Designing a minibinder against 4-carboxymuconolactone decarboxylase

The chemical problem on this face of 4-carboxymuconolactone decarboxylase is that greasy and polar groups sit side by side. Leucines mingle with asparagines and charged residues where helices run into loops, so a binder has to cover hydrocarbon while finding partners for the polar atoms it buries.

Target sequence: MSEQDRDNGRAMRTRVMGEAFVERAMDKLDGFSRPVQDWINEHAWGSTWQREGIDLKTRSLVTCAMLAALGRSHELKGHVRGALNNGASLVELREVLLHSAVYAGAPAMLEAVRAAREVLAELGLELPDDQ

Starting binder: SRRAERAARLEEIREAAQAVAQGRLSRRLRGPLGLDLGDLDPNDPVAAFAELLSRLRRREDRNYLLVQFHNQFPKIPPEVWQRVLRRRR

In silico complex, binder last:
């Protein structure tokens, strides 16, 4: 039951964020961090991420927009990678982040864009032409 | 549709990346790109990824292979990574 939700959550987390990300998150757990990671796998990845009302690419882009609006750059970087892994294009990612400024303000959007560009550089991606 | 066609290409690239990482290179993939893994080096997955990059004509497809490469090889030294990037040019 909850173990099944946790296992399903870990599998979804791996599907979205990549095996390397999950292995790193789960590799050095201790008494302080294991319950936190178990909770994340069970209640986030085992709950709304399991729903099919929107596809995984869309759900990842929505997550990026929310984290950008909240100013959560560390969490945003992981989910930028997840969105790309789910097939989001660089243009789609740019447009989502840019649009967030309309509702969350330019400073939060600029910080989000900076964080996203760091991920693109880390991955060695070829940037789109100016459109 | 372009959206469906794109999704199929990306799925083939994901499949190719997994096959390279697992060393299971004795097959030709059936997706729209038709990637033939049989002539890739099973003992040098970095070289195999670099060769796949050179075969992908679309920037978007090369970018997606790079995303998958990072997923499969999280501890690649920067020196090796720069070699892969130089080859795609």
């Amino acid at each position: 039951m909850s173990e099944q939700d946790r296992d399903n959550g870990r599998a979804m987390r791996t599907r979205v964020m990549g095996e390397a990300f999950v292995e790193r998150a789960m590799d050095k757990l201790d008494g302080f961090s294991r319950p936190v990671q178990d909770w994340i796998n069970e209640h986030a990845w085992g709950s709304t991420w399991q729903r099919e009302g929107i596809d995984l690419k869309t759900r990842s882009l929505v997550t990026c927009a929310m984290l950008a609006a909240l100013g959560r750059s560390h969490e945003l970087k992981g989910h930028v990678r997840g969105a790309l892994n789910n097939g989001a294009s660089l243009v789609e990612l740019r447009e989502v982040l840019l649009h967030s400024a309309v509702y969350a303000g330019a400073p939060a959007m600029l910080e989000a864009v900076r964080a996203a560009r760091e991920v693109l550089a880390e991955l060695g991606l070829e940037l789109p032409d100016d459109q | 549709s372009r959206r469906a066609e794109r999704a199929a290409r990306l799925e083939e690239i994901r499949e190719a990346a997994q096959a390279v990482a697992q060393g299971r290179l004795s097959r030709r993939l059936r997706g729209p790109l038709g990637l033939d893994l049989g002539d890739l080096d099973p003992n040098d997955p970095v070289a195999a990824f670099a060769e796949l990059l050179s075969r992908l004509r679309r920037r978007e497809d090369r970018n997606y292979l790079l995303v998958q490469f990072h997923n499969q090889f999280p501890k690649i030294p920067p020196e090796v990574w720069q070699r892969v990037l130089r080859r795609r040019r």

The structures and outcomes here reflect how a predictive model saw the interface, and none was measured in a lab. Each round was built on the best design so far, called the current lead, and every swap refers to the binder.

1. L10T in helix 1 and L85Y in helix 4 scored above the starting design. Thr10 only grazed the target's Gly87, which leucine had rested against. Leu85 had lain on the target's Gly124, whereas Tyr85 packed and hydrogen-bonded with Glu126, plausibly because it offers both a ring and a hydroxyl. Binder Arg6 also gained a salt bridge to the target's Glu92. Both swaps were carried forward.

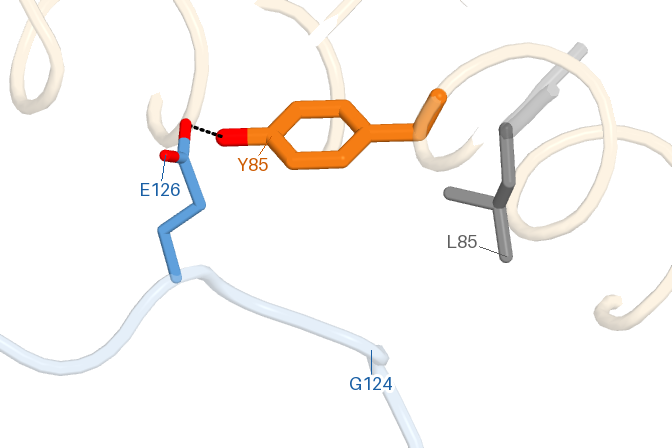
L85Y near Gly124 and Glu126, with the old binder overlaid on the new pose (old side chain gray, new orange, target residues blue). Dashes in these pictures mark polar contacts in a single prediction; a bond that most other predictions lack is treated as absent in the text.

2. R14Y in helix 1 with V67Q in helix 3 came in far below the current lead. Tyr14 removed a like-charge pairing with the target's Arg15 but found no lasting contact. Gln67 kept valine's packing on the target's Leu84 and Asn85 and bonded to the Asn85 backbone, yet lost Leu125. An amide may be a poor fit between two leucines.

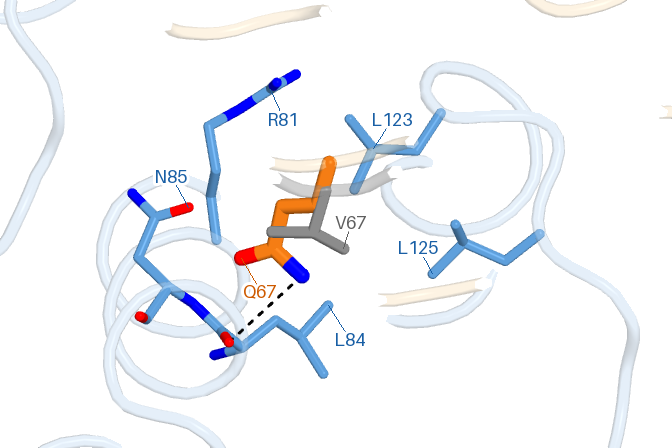
V67Q with the target's Leu84, Asn85 and Leu125.

3. N63L and Q68R, both in helix 3, scored far below the current lead. Asn63 had packed on the target's Leu125 and Glu126 and hydrogen-bonded to the Glu126 backbone, while Gln68 had bonded to the Asn85 backbone. Leucine's side chain cannot hydrogen-bond, and arginine adds length and charge. The variant could not be placed reliably, so these explanations remain guesses.

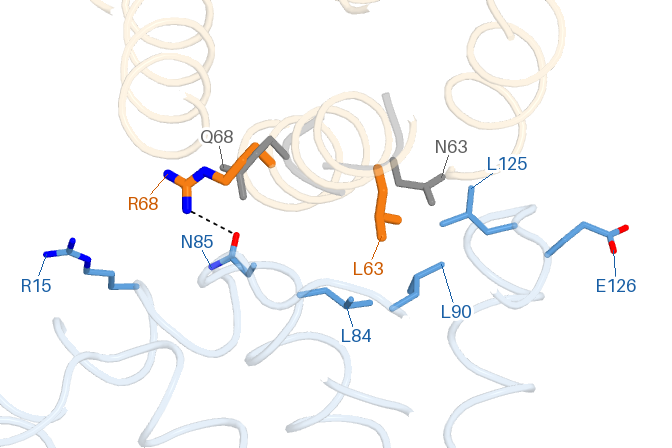
N63L and Q68R with the target's Asn85, Leu125 and Glu126.

4. With N63S and the helix 4 swap P78E, the design fell far below the current lead. No dependable binding geometry emerged. Serine may be too short to reproduce asparagine's contacts, and Glu78 put an acid where proline had brushed the target's acidic Glu122.

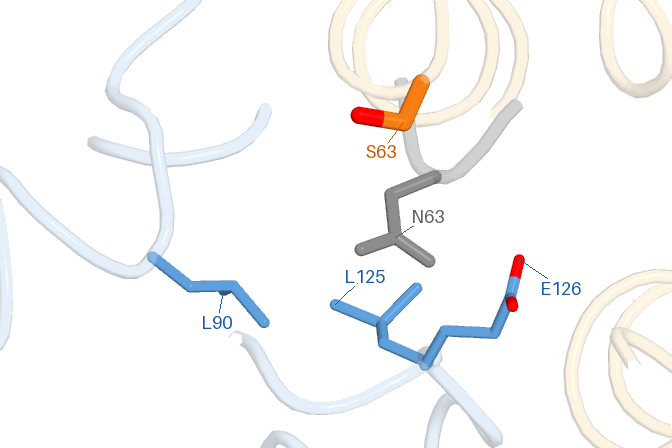
N63S overlaid on the earlier pose, near the target's Leu125 and Glu126.

5. R59L plus Y64E, in helix 3, landed far below the current lead and left the pose uncertain. Arg59 had lain along the target's Glu126 and Pro128 and formed a salt bridge with Asp129. Tyr64 had covered the target's Asn85 and Gly87 and bonded to the Asn85 backbone. Losing either the positive charge or the broad ring could have mattered.

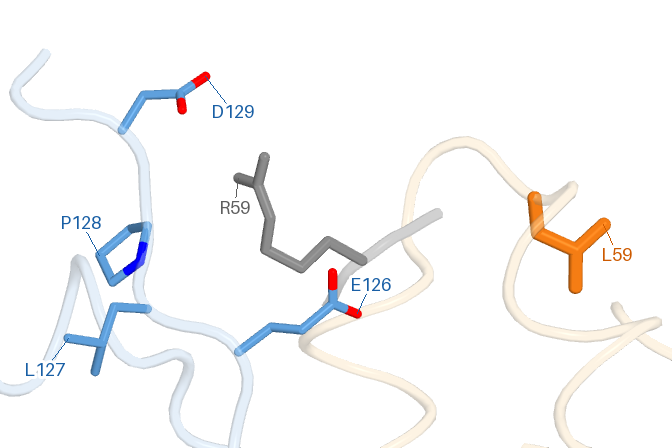
R59L overlaid on the earlier pose, beside the target's Glu126 through Asp129.

6. R6Y in helix 1 and L66A in helix 3 scored below the current lead. Tyr6 kept contact with the target's Ser89 and removed a positive charge near Lys57, but gave up the Glu92 salt bridge and a bond to the Gly87 backbone. Ala66 hardly reached the target's Leu125, which leucine had covered, so lost hydrophobic burial may have contributed.

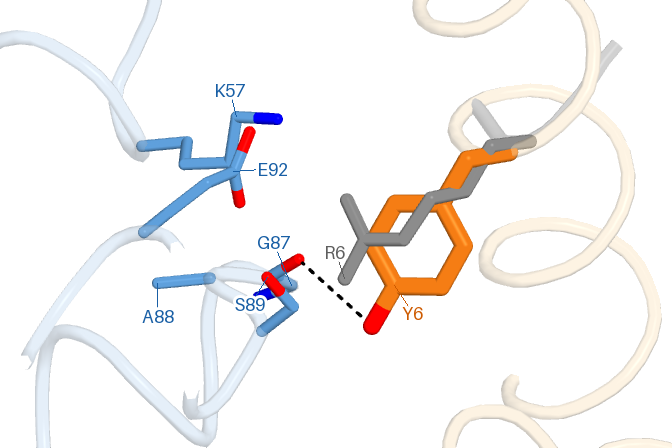
R6Y with the target's Lys57, Gly87, Ser89 and Glu92.

7. R59D together with R89Y, at the binder's C-terminus, also finished below the current lead. Asp59 retained only a glancing contact with the target's Glu126, and Tyr89 lost arginine's packing on that residue. Binder Arg62 lost its salt bridge there too. Removing two positive charges and adding a negative one probably suited this acidic loop poorly.

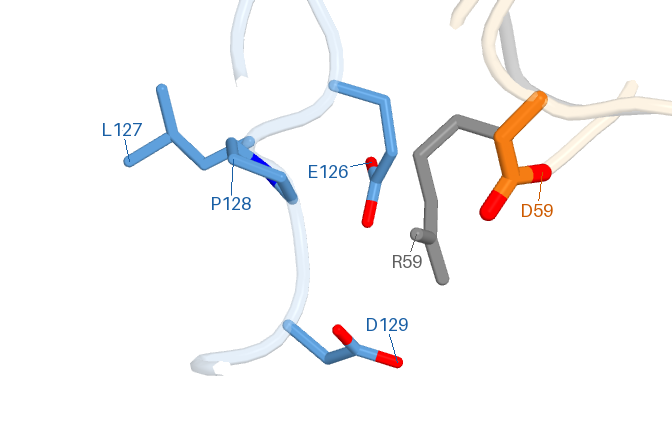
R59D with the target's Glu126, Pro128 and Asp129.

8. Combining N63E with the reversion Y85L put the design far below the current lead. Glu63 still touched the target's Leu125 but lost the Glu126 backbone bond, and Leu85 merely skimmed Gly124. Binder Arg59 also came away from the loop. The new carboxylate may have been repelled by Glu126 just as tyrosine's hold on it disappeared.

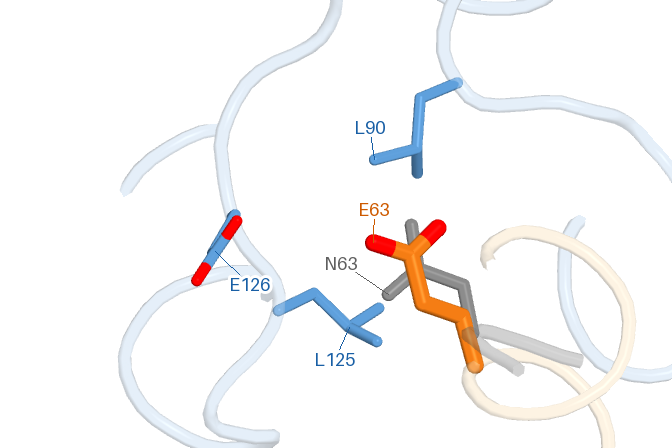
N63E with the target's Leu90, Leu125 and Glu126.

9. V67T and Q68Y scored far below the current lead. Thr67, valine-sized but more polar, lost the target's Leu125, and Tyr68 gave up glutamine's bond to the Asn85 backbone. Binder Asn71 gained hydrogen bonds to the target's Glu19, Ala20 and Arg81, which apparently did not compensate.

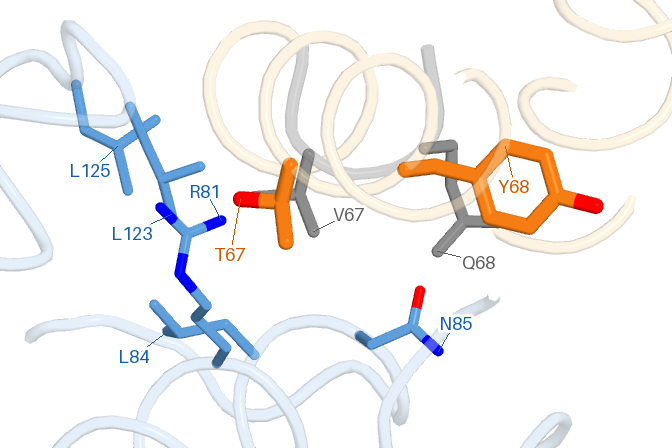
V67T and Q68Y with the target's Leu84, Asn85 and Leu125.

10. H70Q and N71F, in helix 3, scored above the current lead. Gln70 preserved histidine's packing and backbone bond with the target's Leu123. Asn71 had hydrogen-bonded to the target's Asn85, whereas Phe71 spread across Met17, Gly18, Arg81 and Asn85. Binder Gln82 also gained a bond to the Leu123 backbone. The ring's wider coverage is a plausible explanation, although neither swap was tested alone. Both were kept.

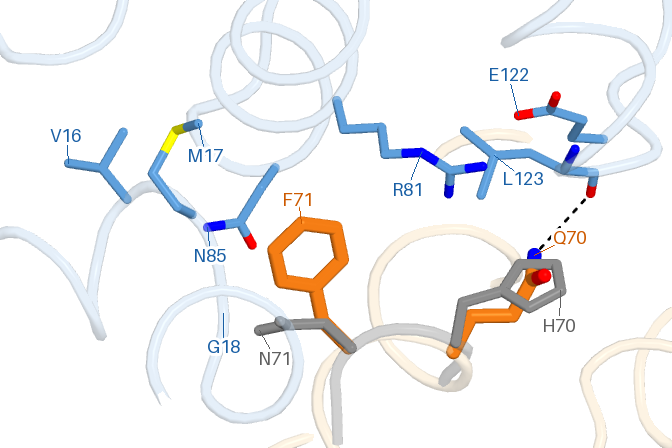
N71F and H70Q with the target's Met17, Gly18, Arg81, Asn85 and Leu123.

11. R59L with Q70M dropped far below the current lead. Arg59 had by now added a bond to the target's Leu127 backbone, and Gln70 held that of Leu123. Neither replacement side chain offers a hydrogen bond donor, which may be why the prediction found no convincing placement.

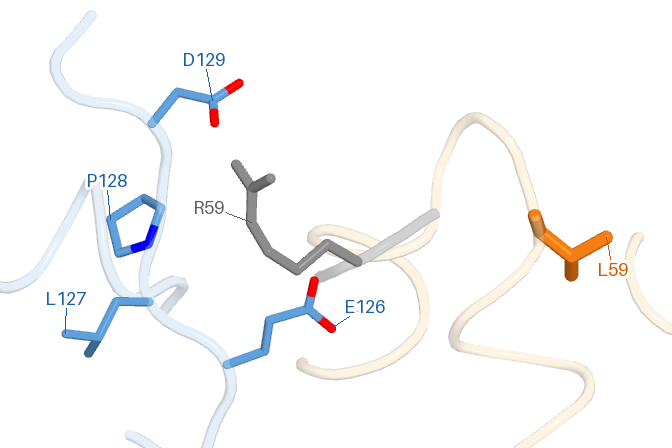
R59L overlaid on the earlier pose, near the target's Leu127, Pro128 and Asp129.

12. T10Q and Y85L ended up below the current lead. Gln10 improved on threonine's faint contact, packing on the target's Gly87 and bonding to its backbone. However, Leu85 gave up Glu126, and binder Gln82 lost the target's Leu123. Together with rounds 1 and 8, this suggested a preference for tyrosine at binder position 85, without isolating it.

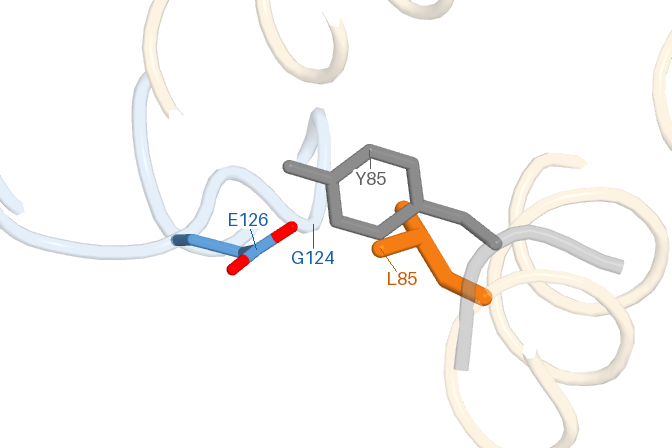
Y85L with the target's Gly124 and Glu126.

13. The pair N63Y and F71I scored far below the current lead. Tyr63 kept the bond to the target's Glu126 backbone and reached Leu90, but Ile71 retained only Asn85 from the ring's patch. The binder shifted, and its Arg59 lost contact with the target's Glu126, Leu127 and Pro128. Extra bulk at 63, reduced coverage at 71, or both may have moved it.

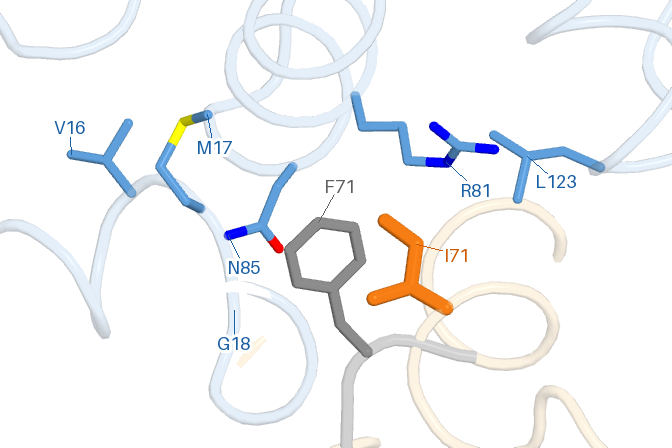
F71I with the target's Met17, Gly18, Arg81 and Asn85.

14. R62H and V67I, both in helix 3, came out far below the current lead, with no trustworthy pose. Histidine is shorter than arginine and mostly neutral, making it an unlikely substitute in the salt bridge to the target's Glu126. Isoleucine adds only one carbon against the target's Leu84 and Leu125, and the earlier contacts cannot show whether that mattered.

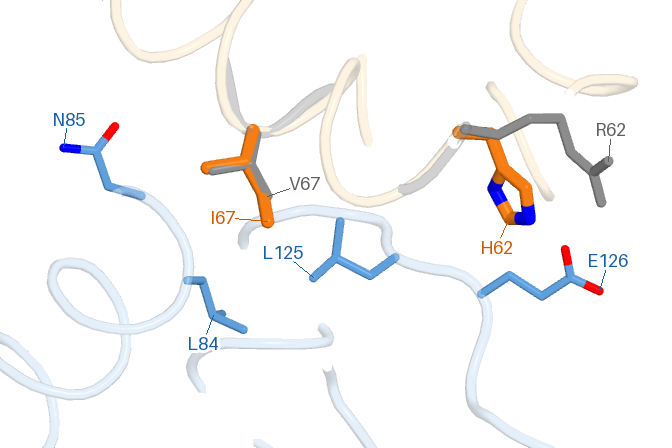
V67I and R62H with the target's Leu84, Leu125 and Glu126.

15. R59L alongside R62N scored far below the current lead. These swaps removed the arginines paired with the target's Asp129 and Glu126, respectively. The binder's position became uncertain, consistent with a need for positive charge opposite that loop.

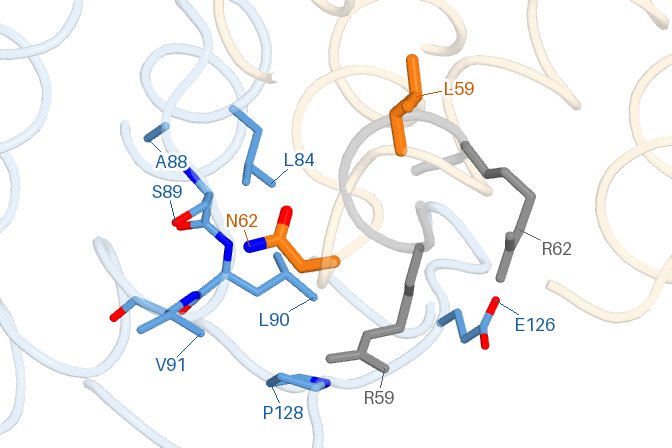
R59L and R62N overlaid on the earlier pose, near the target's Glu126 and Pro128.

16. R6L in helix 1 and E60L in helix 3 left the design far below the current lead, without a reliable pose. Leu6 could not replace the salt bridge to the target's Glu92. Glu60 had only brushed the target's Ser89, so its contacts explain little.

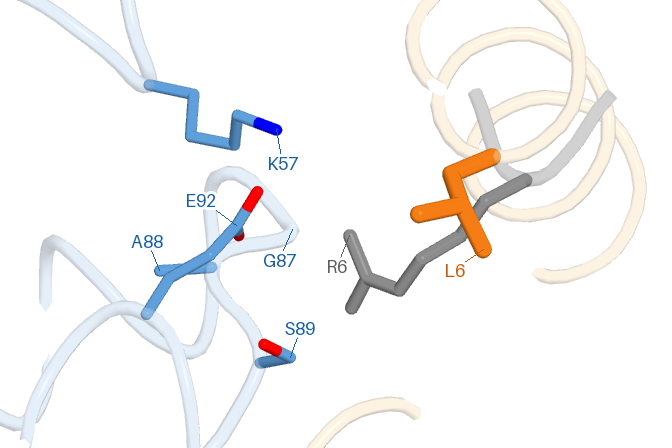
R6L overlaid on the earlier pose, near the target's Lys57, Ser89 and Glu92.

The best design overall came from round 10 and carried L10T, H70Q, N71F and L85Y. It scored far above the start, with a confidently predicted interface.

Final binder: SRRAERAARTEEIREAAQAVAQGRLSRRLRGPLGLDLGDLDPNDPVAAFAELLSRLRRREDRNYLLVQFQFQFPKIPPEVWQRVYRRRR

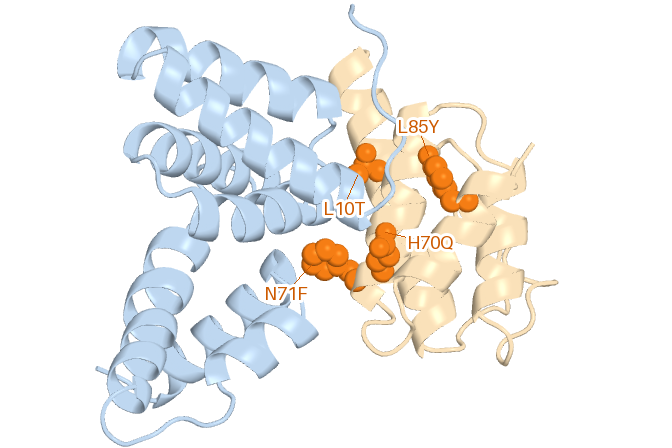
The final complex, with the target pale blue, the binder pale orange and the changed side chains as orange spheres.

Since the swaps came in pairs, what this target wants from each position is an inference. The predictions favor helix 3 carrying most of the interface. Opposite the target's acidic loop, they favor arginines at binder positions 59 and 62, a compact amide at 63 and a tyrosine at 85 that can bond to Glu126. Binder Arg6 supplies another salt bridge, to the target's Glu92.

Against the target's Leu84 and Leu125, they favor aliphatic side chains, namely binder Leu66 and Val67, with a broad aromatic ring at 71 covering the target's Met17, Gly18 and Arg81. Around these, binder Tyr64, Gln68, Gln70 and Gln82 provide hydrogen bonds to the backbone at the target's Asn85, Glu122 and Leu123.

The predictions argue against adding acids or removing arginines near the acidic loop, replacing backbone-bonding side chains with nonpolar ones, and altering the size or polarity of binder Val67. They also disfavor giving up established contacts for a new hydrogen bond elsewhere.